# Designing a minibinder against an enoyl-CoA hydratase/isomerase family protein

An exposed strand edge flanked by hydrophobic side chains poses a double problem: a binder must satisfy backbone hydrogen bonds while fitting the greasy surface on either side. Here that site belongs to an enoyl-CoA hydratase/isomerase family protein from Nocardioides massiliensis. All structures and binding effects below are computed, not measured.

The target sequence: MTSTPDLVVSYVRGHVGFLTLNRTAKRNAVNLDMARAIADVMTDFESDANVLVIVISANGPAFCAGQDLQALANGEPEAFIVGQGWAGLTARTAATPVIAAIEGPAFGGGFEIALACDMVVASMGASFALPEVRKMSSSLRHVSLRGLYEGLR

The starting 71-residue minibinder: MLEQLRAAFPDGDITEAPTDDPNVSVFVADITAPSFEAAVEAAAALRAENAEELGDPDNPPFIVFRVKERP

Co-folded model of the target and the binder:
């Protein structure tokens, strides 16, 4: 039996829902299938009274390379989920707090995931690239990238 | 939340980063932890225990922890 790697991995430990981006062959670029998988896990955590906080992390060297551009070139729309935003993350309305745990590059939409969270925990290996931002729709909750870069120095 | 951040990370260096949007506040906390995973667990525990609004309830601050691992 040939297995396909899960696009996301999820589990609960204590009161924390962990969602791990797991499309490592594509540096966790988000296509529509991945956005749906993310949205489903987020909805499950948000409806679980035991889950008081959600941590989004990533497998592989990159956190998220952003919108899957090859999927766009193949005719797939941008990875928006109705009522939940890009990647199923950038327009969620639930009260459950979200932390992005970042150890590698967060480029373009990947940076926008981090900005949509309530907190970011970044290792020394984390990086946030302005030149890698695509001309995709970004969240209205956009944080000034210049100020963030100066604070991170 | 700022008082809670300082209590949880007393050796942390917390600064407010400048932003281009007056409705957005960014705080950067430089902290040392035994591992990145320990820092994530500490931040998650802090947030879970303090589900209250952070500062301005209409414009909550954005908080970035920069983690240096203690050898």
């Amino acid at each position: 039996m040939t297995s396909t790697p899960d696009l996301v991995v999820s589990y609960v430990r204590g009161h924390v829902g962990f969602l791990t981006l797991n499309r490592t062959a594509k540096r966790n670029a988000v296509n529509l299938d991945m956005a749906r998988a993310i949205a489903d896990v987020m909805t499950d955590f948000e409806s679980d009274a035991n889950v008081l906080v959600i941590v989004i992390s990533a497998n592989g060297p990159a956190f998220c390379a952003g919108q899957d551009l090859q999927a766009l070139a193949n005719g797939e729309p941008e990875a928006f989920i109705v009522g939940q935003g890009w990647a199923g993350l950038t327009a969620r309305t639930a009260a459950t707090p979200v932390i992005a745990a970042i150890e590698g590059p967060a480029f373009g939409g990947g940076f926008e995931i981090a900005l949509a969270c309530d907190m970011v925990v970044a290792s020394m290996g984390a990086s946030f690239a302005l030149p890698e931002v695509r001309k995709m729709s970004s969240s209205l909750r956009h944080v000034s990238l210049r100020g963030l870069y100066e604070g991170l120095r | 939340m700022l008082e809670q951040l300082r209590a949880a990370f007393p050796d942390g260096d917390i600064t407010e980063a400048p932003t281009d949007d007056p409705n957005v506040s960014v705080f950067v906390a430089d902290i040392t932890a035994p591992s990145f995973e320990a820092a994530v667990e500490a931040a998650a525990a802090l947030r879970a225990e303090n589900a209250e609004e952070l500062g301005d309830p209409d414009n909550p601050p954005f908080i970035v922890f920069r983690v240096k691992e203690r050898p």

Initially, the binder's third strand pairs with target Val120 and Ala122, while its second helix covers a patch including target Val53, Val55 and Val121. Each trial mutates the current lead, the best binder so far.

## The loop and strand near target Gly151

Consider A17V. Predicted affinity is neither raised nor lowered relative to the starting design. Alanine grazes target Gly147 and Gly151, and valine sits more firmly on Gly147. However, binder Asp20 loses a backbone hydrogen bond to target Ser144, and binder Val24 leaves target Val143, perhaps cancelling the gain. The starting design remains the current lead.

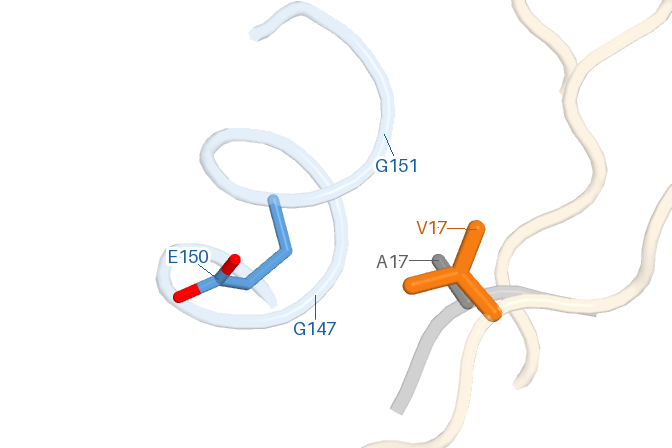
A17V near target Gly147, Glu150 and Gly151, with the old side chain gray, the new one orange and target residues blue. Dashes in these pictures mark polar contacts in a single prediction; a bond that most other predictions lack is treated as absent in the text.

With V64R in place, the binder is predicted to underperform the current lead. Valine rests against target Val120 and Leu152. Arginine keeps Leu152 and hydrogen-bonds to the target backbone at Gly151 and Leu152, but abandons Val120, while binder Arg66 loses its own bond to Gly151. The new polar contacts probably cannot repay the lost hydrophobic packing.

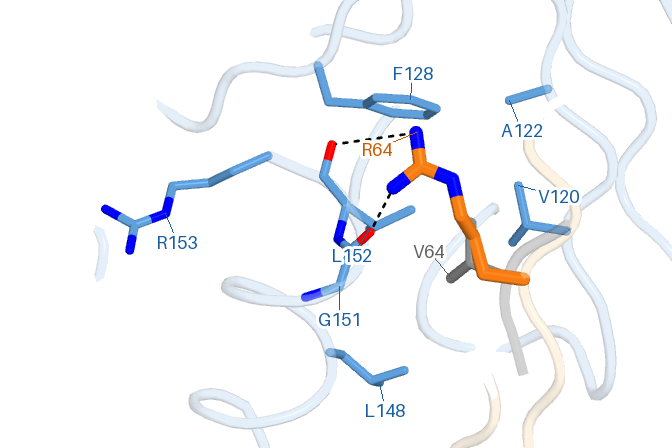
V64R among target Val120, Gly151 and Leu152.

## The second helix and the start of the third strand

Following A39G+A45R+E53R, the target is expected to be bound less well than by the current lead. Binder position 39 skims target Val121 before and after, and positions 45 and 53 make no lasting contact. Binder Arg66 again loses its bond to target Gly151. Glycine may loosen the helix, though its effect is not isolated.

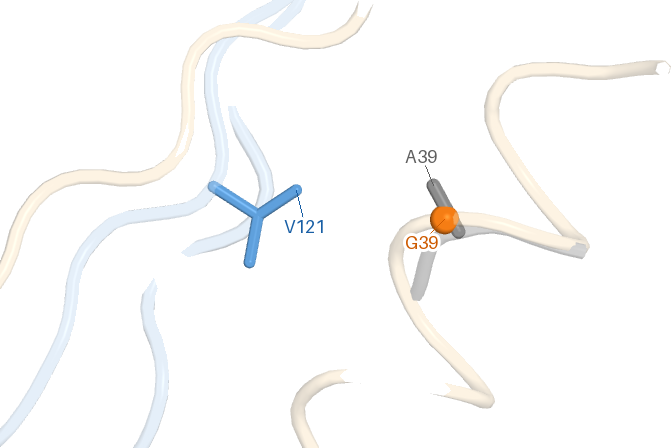
A39G beside target Val121.

Consider V40I+A48E+F62L. Predicted affinity falls below that of the current lead. Binder Phe62 nestles against target Ala114, Leu115, Val120 and Val143, whereas leucine only brushes its neighbors. Binder position 40 also loses target Val121, and the new glutamate brings a charge beside target Val53. An underfilled hydrophobic pocket is one plausible cause among these.

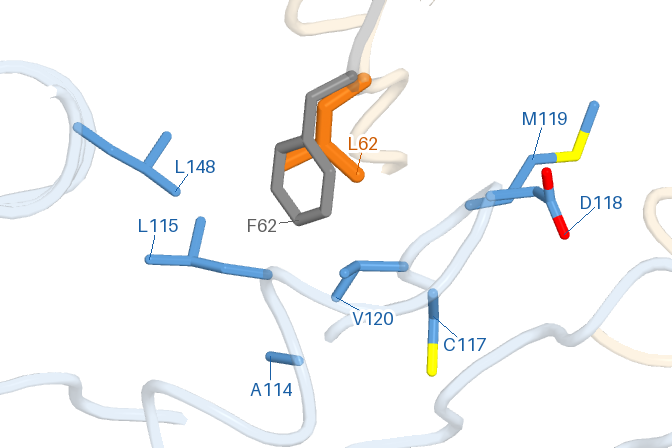
F62L facing target Ala114, Leu115 and Val120.

With R47Y+F62N+I63L in place, the modelled binder falls far short of the current lead. Tyrosine retains the contacts of binder Arg47 and adds target Ile99, and leucine adds a backbone bond to target Asp118. Asparagine, however, gives up the phenylalanine's pocket for target Leu145, and the binder shifts, shedding loop contacts. Again the ring at position 62 looks valuable, though it never changes alone.

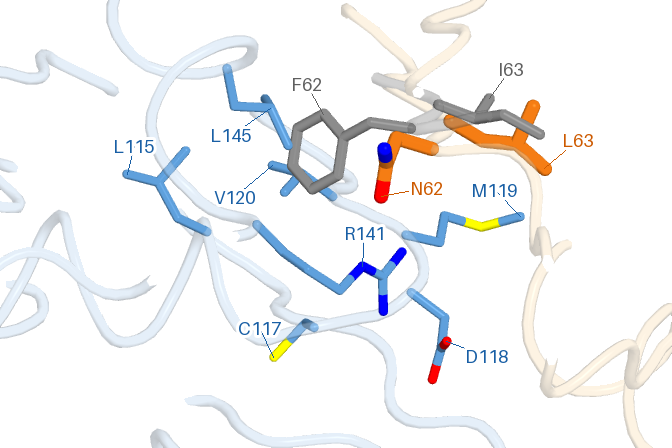
F62N and I63L near target Leu115, Asp118, Val120 and Leu145.

## The margins of the interface

Following G12A+A17V+E37G, the target is predicted to be bound better than by the current lead. None of the new residues touches the target consistently, and the binder repositions, losing contacts with target Val143, Ser144 and Gly151. The contacts do not explain the gain, and A17V alone is neutral. All three mutations are carried forward.

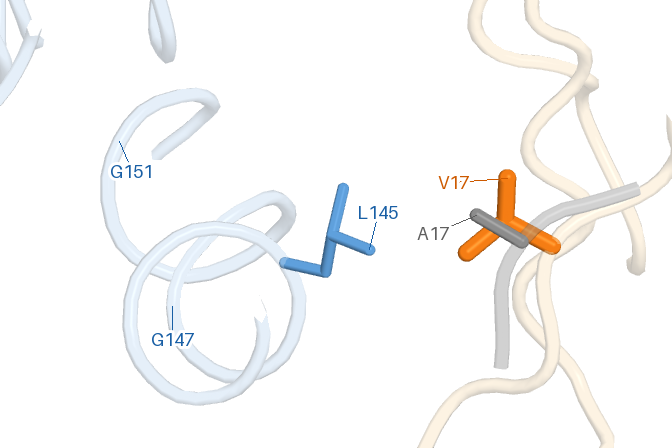
A17V with target Leu145, Gly147 and Gly151.

Consider P61T. Computed affinity rises above that of the current lead. Proline makes no sustained contact, while threonine lightly touches target Asp118, and the binder shifts again. Removing proline's backbone constraint may let the third strand settle more comfortably. This mutation joins the current lead.

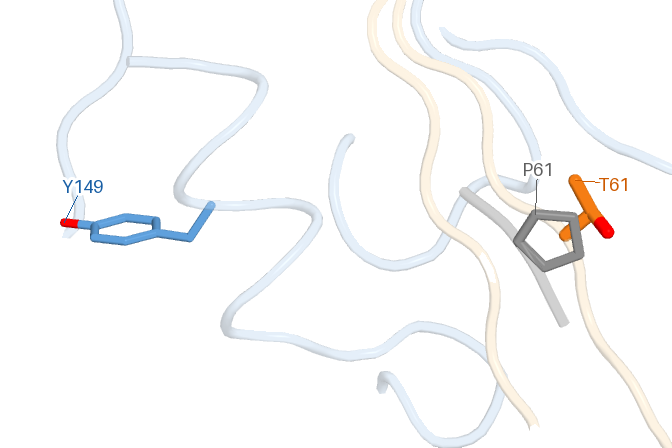
P61T shown with target Tyr149.

## The helix face over target Val53 and Met119

With R47W in place, the binder is predicted to match the current lead. Arginine lies across target Val53, Pro97 and Met119, and tryptophan keeps the latter two while trading Val53 for Asp118. Positive charge therefore seems dispensable here, but arginine stays.

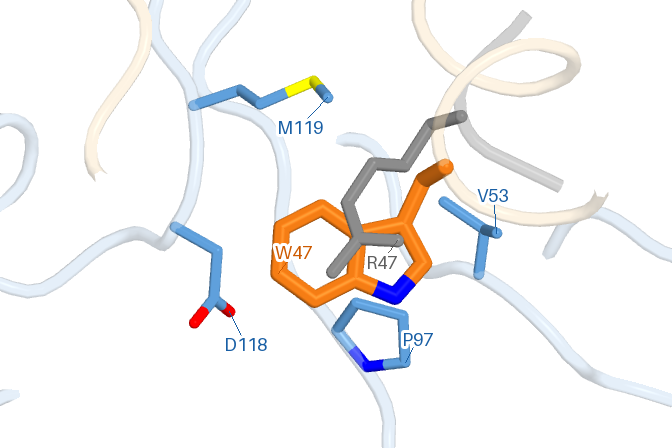
R47W against target Val53, Pro97, Asp118 and Met119.

Following E41Y+A44V+V67L, expected binding is about as good as the current lead's. Tyrosine swaps a salt bridge with target Arg13 for packing against target Phe18, and valine at 44 presses closer to target Val53 and Ile99. Leucine preserves the backbone bond to target Ala122 but loses the packing there. Gains and losses may balance, and none of these mutations is kept.

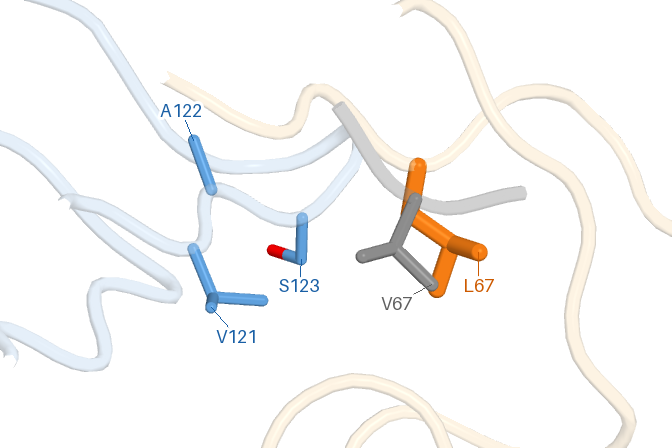
V67L alongside target Val121, Ala122 and Ser123.

Consider A48F. Predicted affinity is essentially unchanged, so the current lead stands. Alanine just reaches target Leu52 and Val53. Phenylalanine leans on Leu52, but binder Arg47 loses target Val53, suggesting that the added bulk merely redistributes contact.

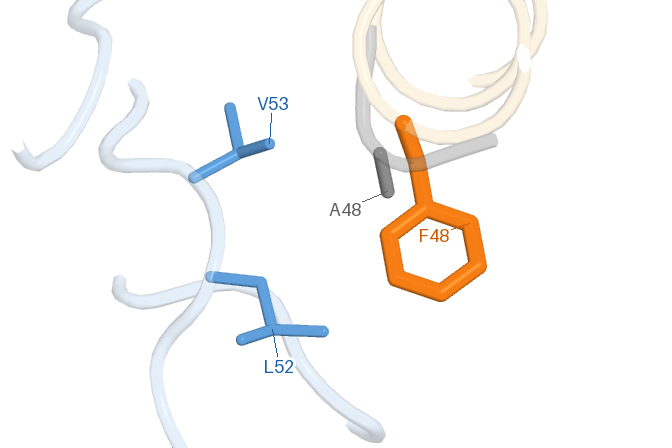
A48F beside target Leu52 and Val53.

With L46V+R47I+A48V in place, the binder is predicted to trail the current lead by a wide margin. Position 46 loses a faint touch on target Met119, yet isoleucine adds target Ile99 and valine at 48 meets target His15 and Leu52. These contacts do not account for the drop. Consecutive beta-branched residues, which fork close to the backbone, may strain the helix.

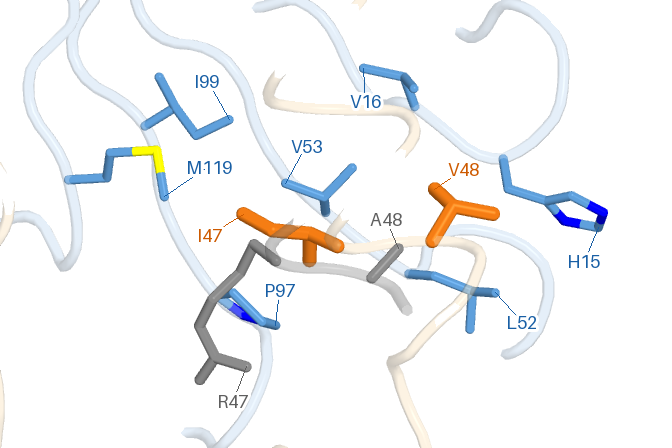
R47I and A48V near target His15, Leu52, Ile99 and Met119.

## The paired strand and its flanks

Following V17Y+P60M+V64I, the target is expected to be held more weakly than by the current lead. Binder position 17, which now rests on target Gly147, moves to Gly151 as tyrosine, and methionine finds no steady partner. Isoleucine keeps target Val120 but exchanges Leu148 for Leu152. The larger side chains may fit the target helix less well, though no single mutation can be blamed.

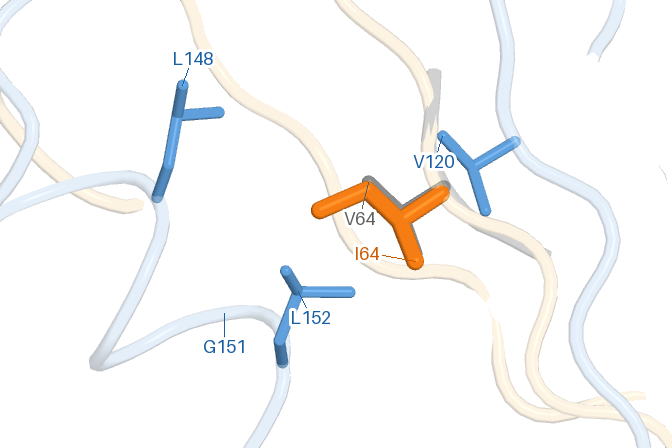
V64I among target Val120, Leu148, Gly151 and Leu152.

Consider R47K. Modelled affinity is lowered relative to the current lead. Lysine keeps the charge and the contacts with target Pro97 and Met119, replacing Val53 with Ile99. Since tryptophan is tolerated, a broad, flat end group may matter more than charge. Tyrosine and isoleucine cannot test this idea, because each arrives with other mutations.

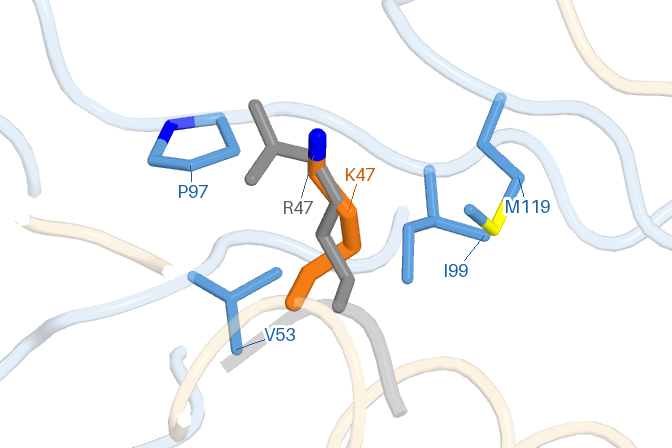
R47K against target Val53, Pro97, Ile99 and Met119.

With F65W in place, the binder is computed to draw level with the current lead. Both rings cover target Met119 and Val121, and the backbone bonds to target Val120 and Ala122 persist. Binder Ala44 gains target Val16, while binder Arg47 and Ile63 lose target Met119. The larger ring apparently offers no net benefit, and phenylalanine stays.

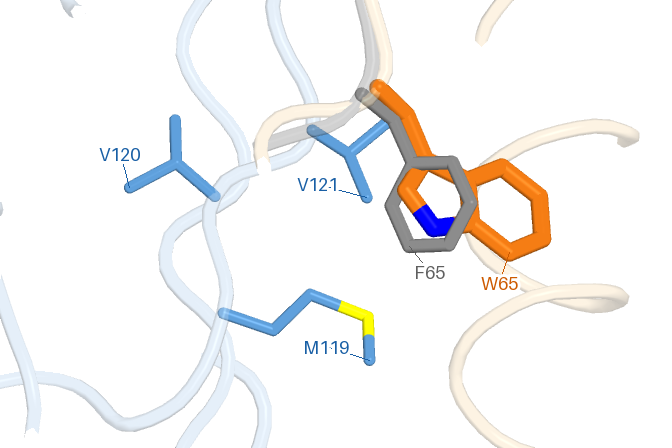
F65W over target Met119, Val120 and Val121.

Following V28I+A44W+K68R, the target is predicted to be bound more tightly than by the current lead. Where binder Val28 has no stable contact, isoleucine reaches target Leu148, Gly151 and Leu152. Tryptophan replaces alanine's glancing contacts with packing against target Leu52 and Val53, while position 68 still only grazes target Met124. Binder Phe62 gains target Leu115, although some packing is lost elsewhere. Better hydrophobic coverage on both flanks is a reasonable explanation, but the credit cannot be divided. All three mutations are kept.

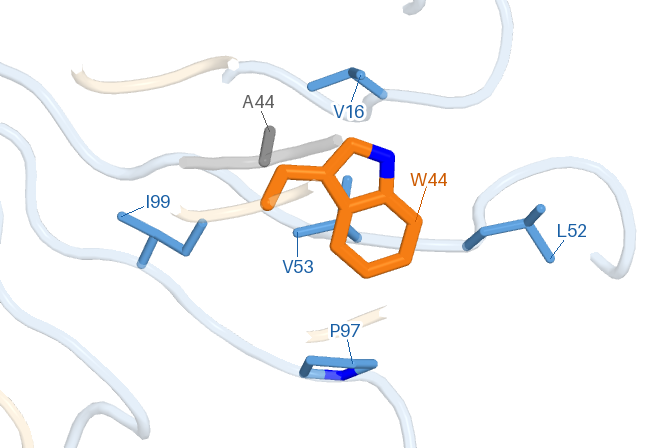
A44W near target Val16, Leu52, Val53 and Ile99.

Consider V17M+F36A+A39R. Predicted affinity drops far below that of the current lead. Beforehand, binder Phe36 spans target Ala101, Glu103, Val121, Ala122 and Ser123, while binder Val17 meets target Gly147 and binder Ala39 skims target Val121. The mutant cannot be placed reliably on the target, so its contacts are unknown. Losing the ring may remove an anchor, though the bulky arginine or the methionine could also contribute.

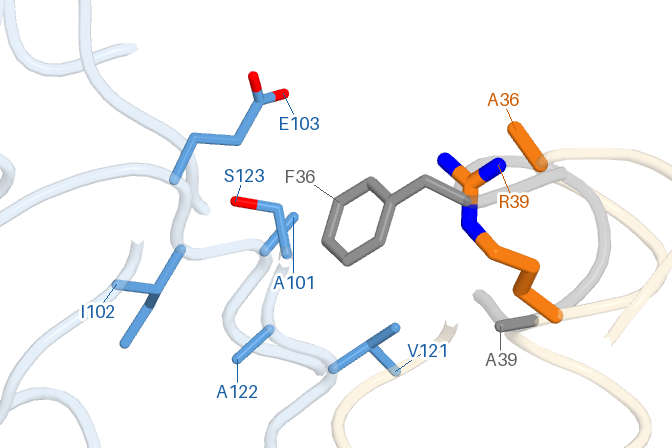
F36A and A39R with target Ala101, Glu103, Val121 and Ser123.

## The whole interface

The best design overall carries G12A+A17V+V28I+E37G+A44W+P61T+K68R. It is predicted to bind far better than the starting design, and its interface is modelled with confidence.

Its sequence: MLEQLRAAFPDADITEVPTDDPNVSVFIADITAPSFGAAVEAAWALRAENAEELGDPDNPTFIVFRVRERP

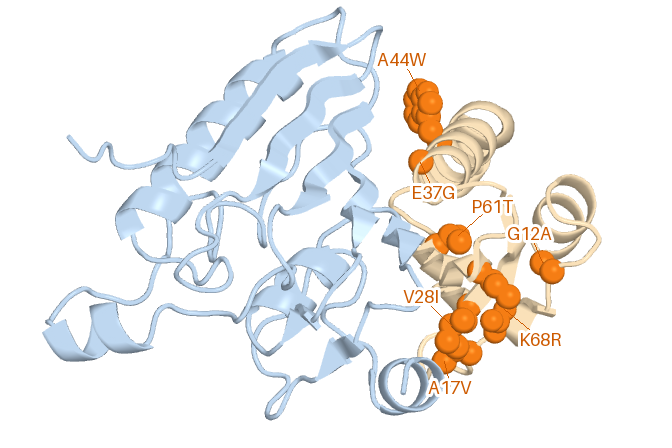
The final complex, with the target pale blue, the binder pale orange and side chains that differ from the start as orange spheres.

The predictions favor a binder whose backbone at Ile63, Phe65 and Val67 pairs with target Val120 and Ala122, with hydrophobic packing on both sides. Along that binder strand, they prefer threonine to proline at 61 and compact valine to arginine at 64, and accept phenylalanine or tryptophan at 65. Binder Phe36 and Phe62 look like aromatic anchors, and Ile28 and Trp44 appear to extend the nonpolar cover, although the evidence for all four comes from combined mutations. Position 47 suits arginine or tryptophan lying over target Pro97 and Met119.

The predictions disfavor lysine at binder position 47 and, more tentatively, smaller or polar replacements for the aromatic anchors and runs of beta-branched residues in the helix. Added bulk seems to bring little when it only displaces a neighbor's contact.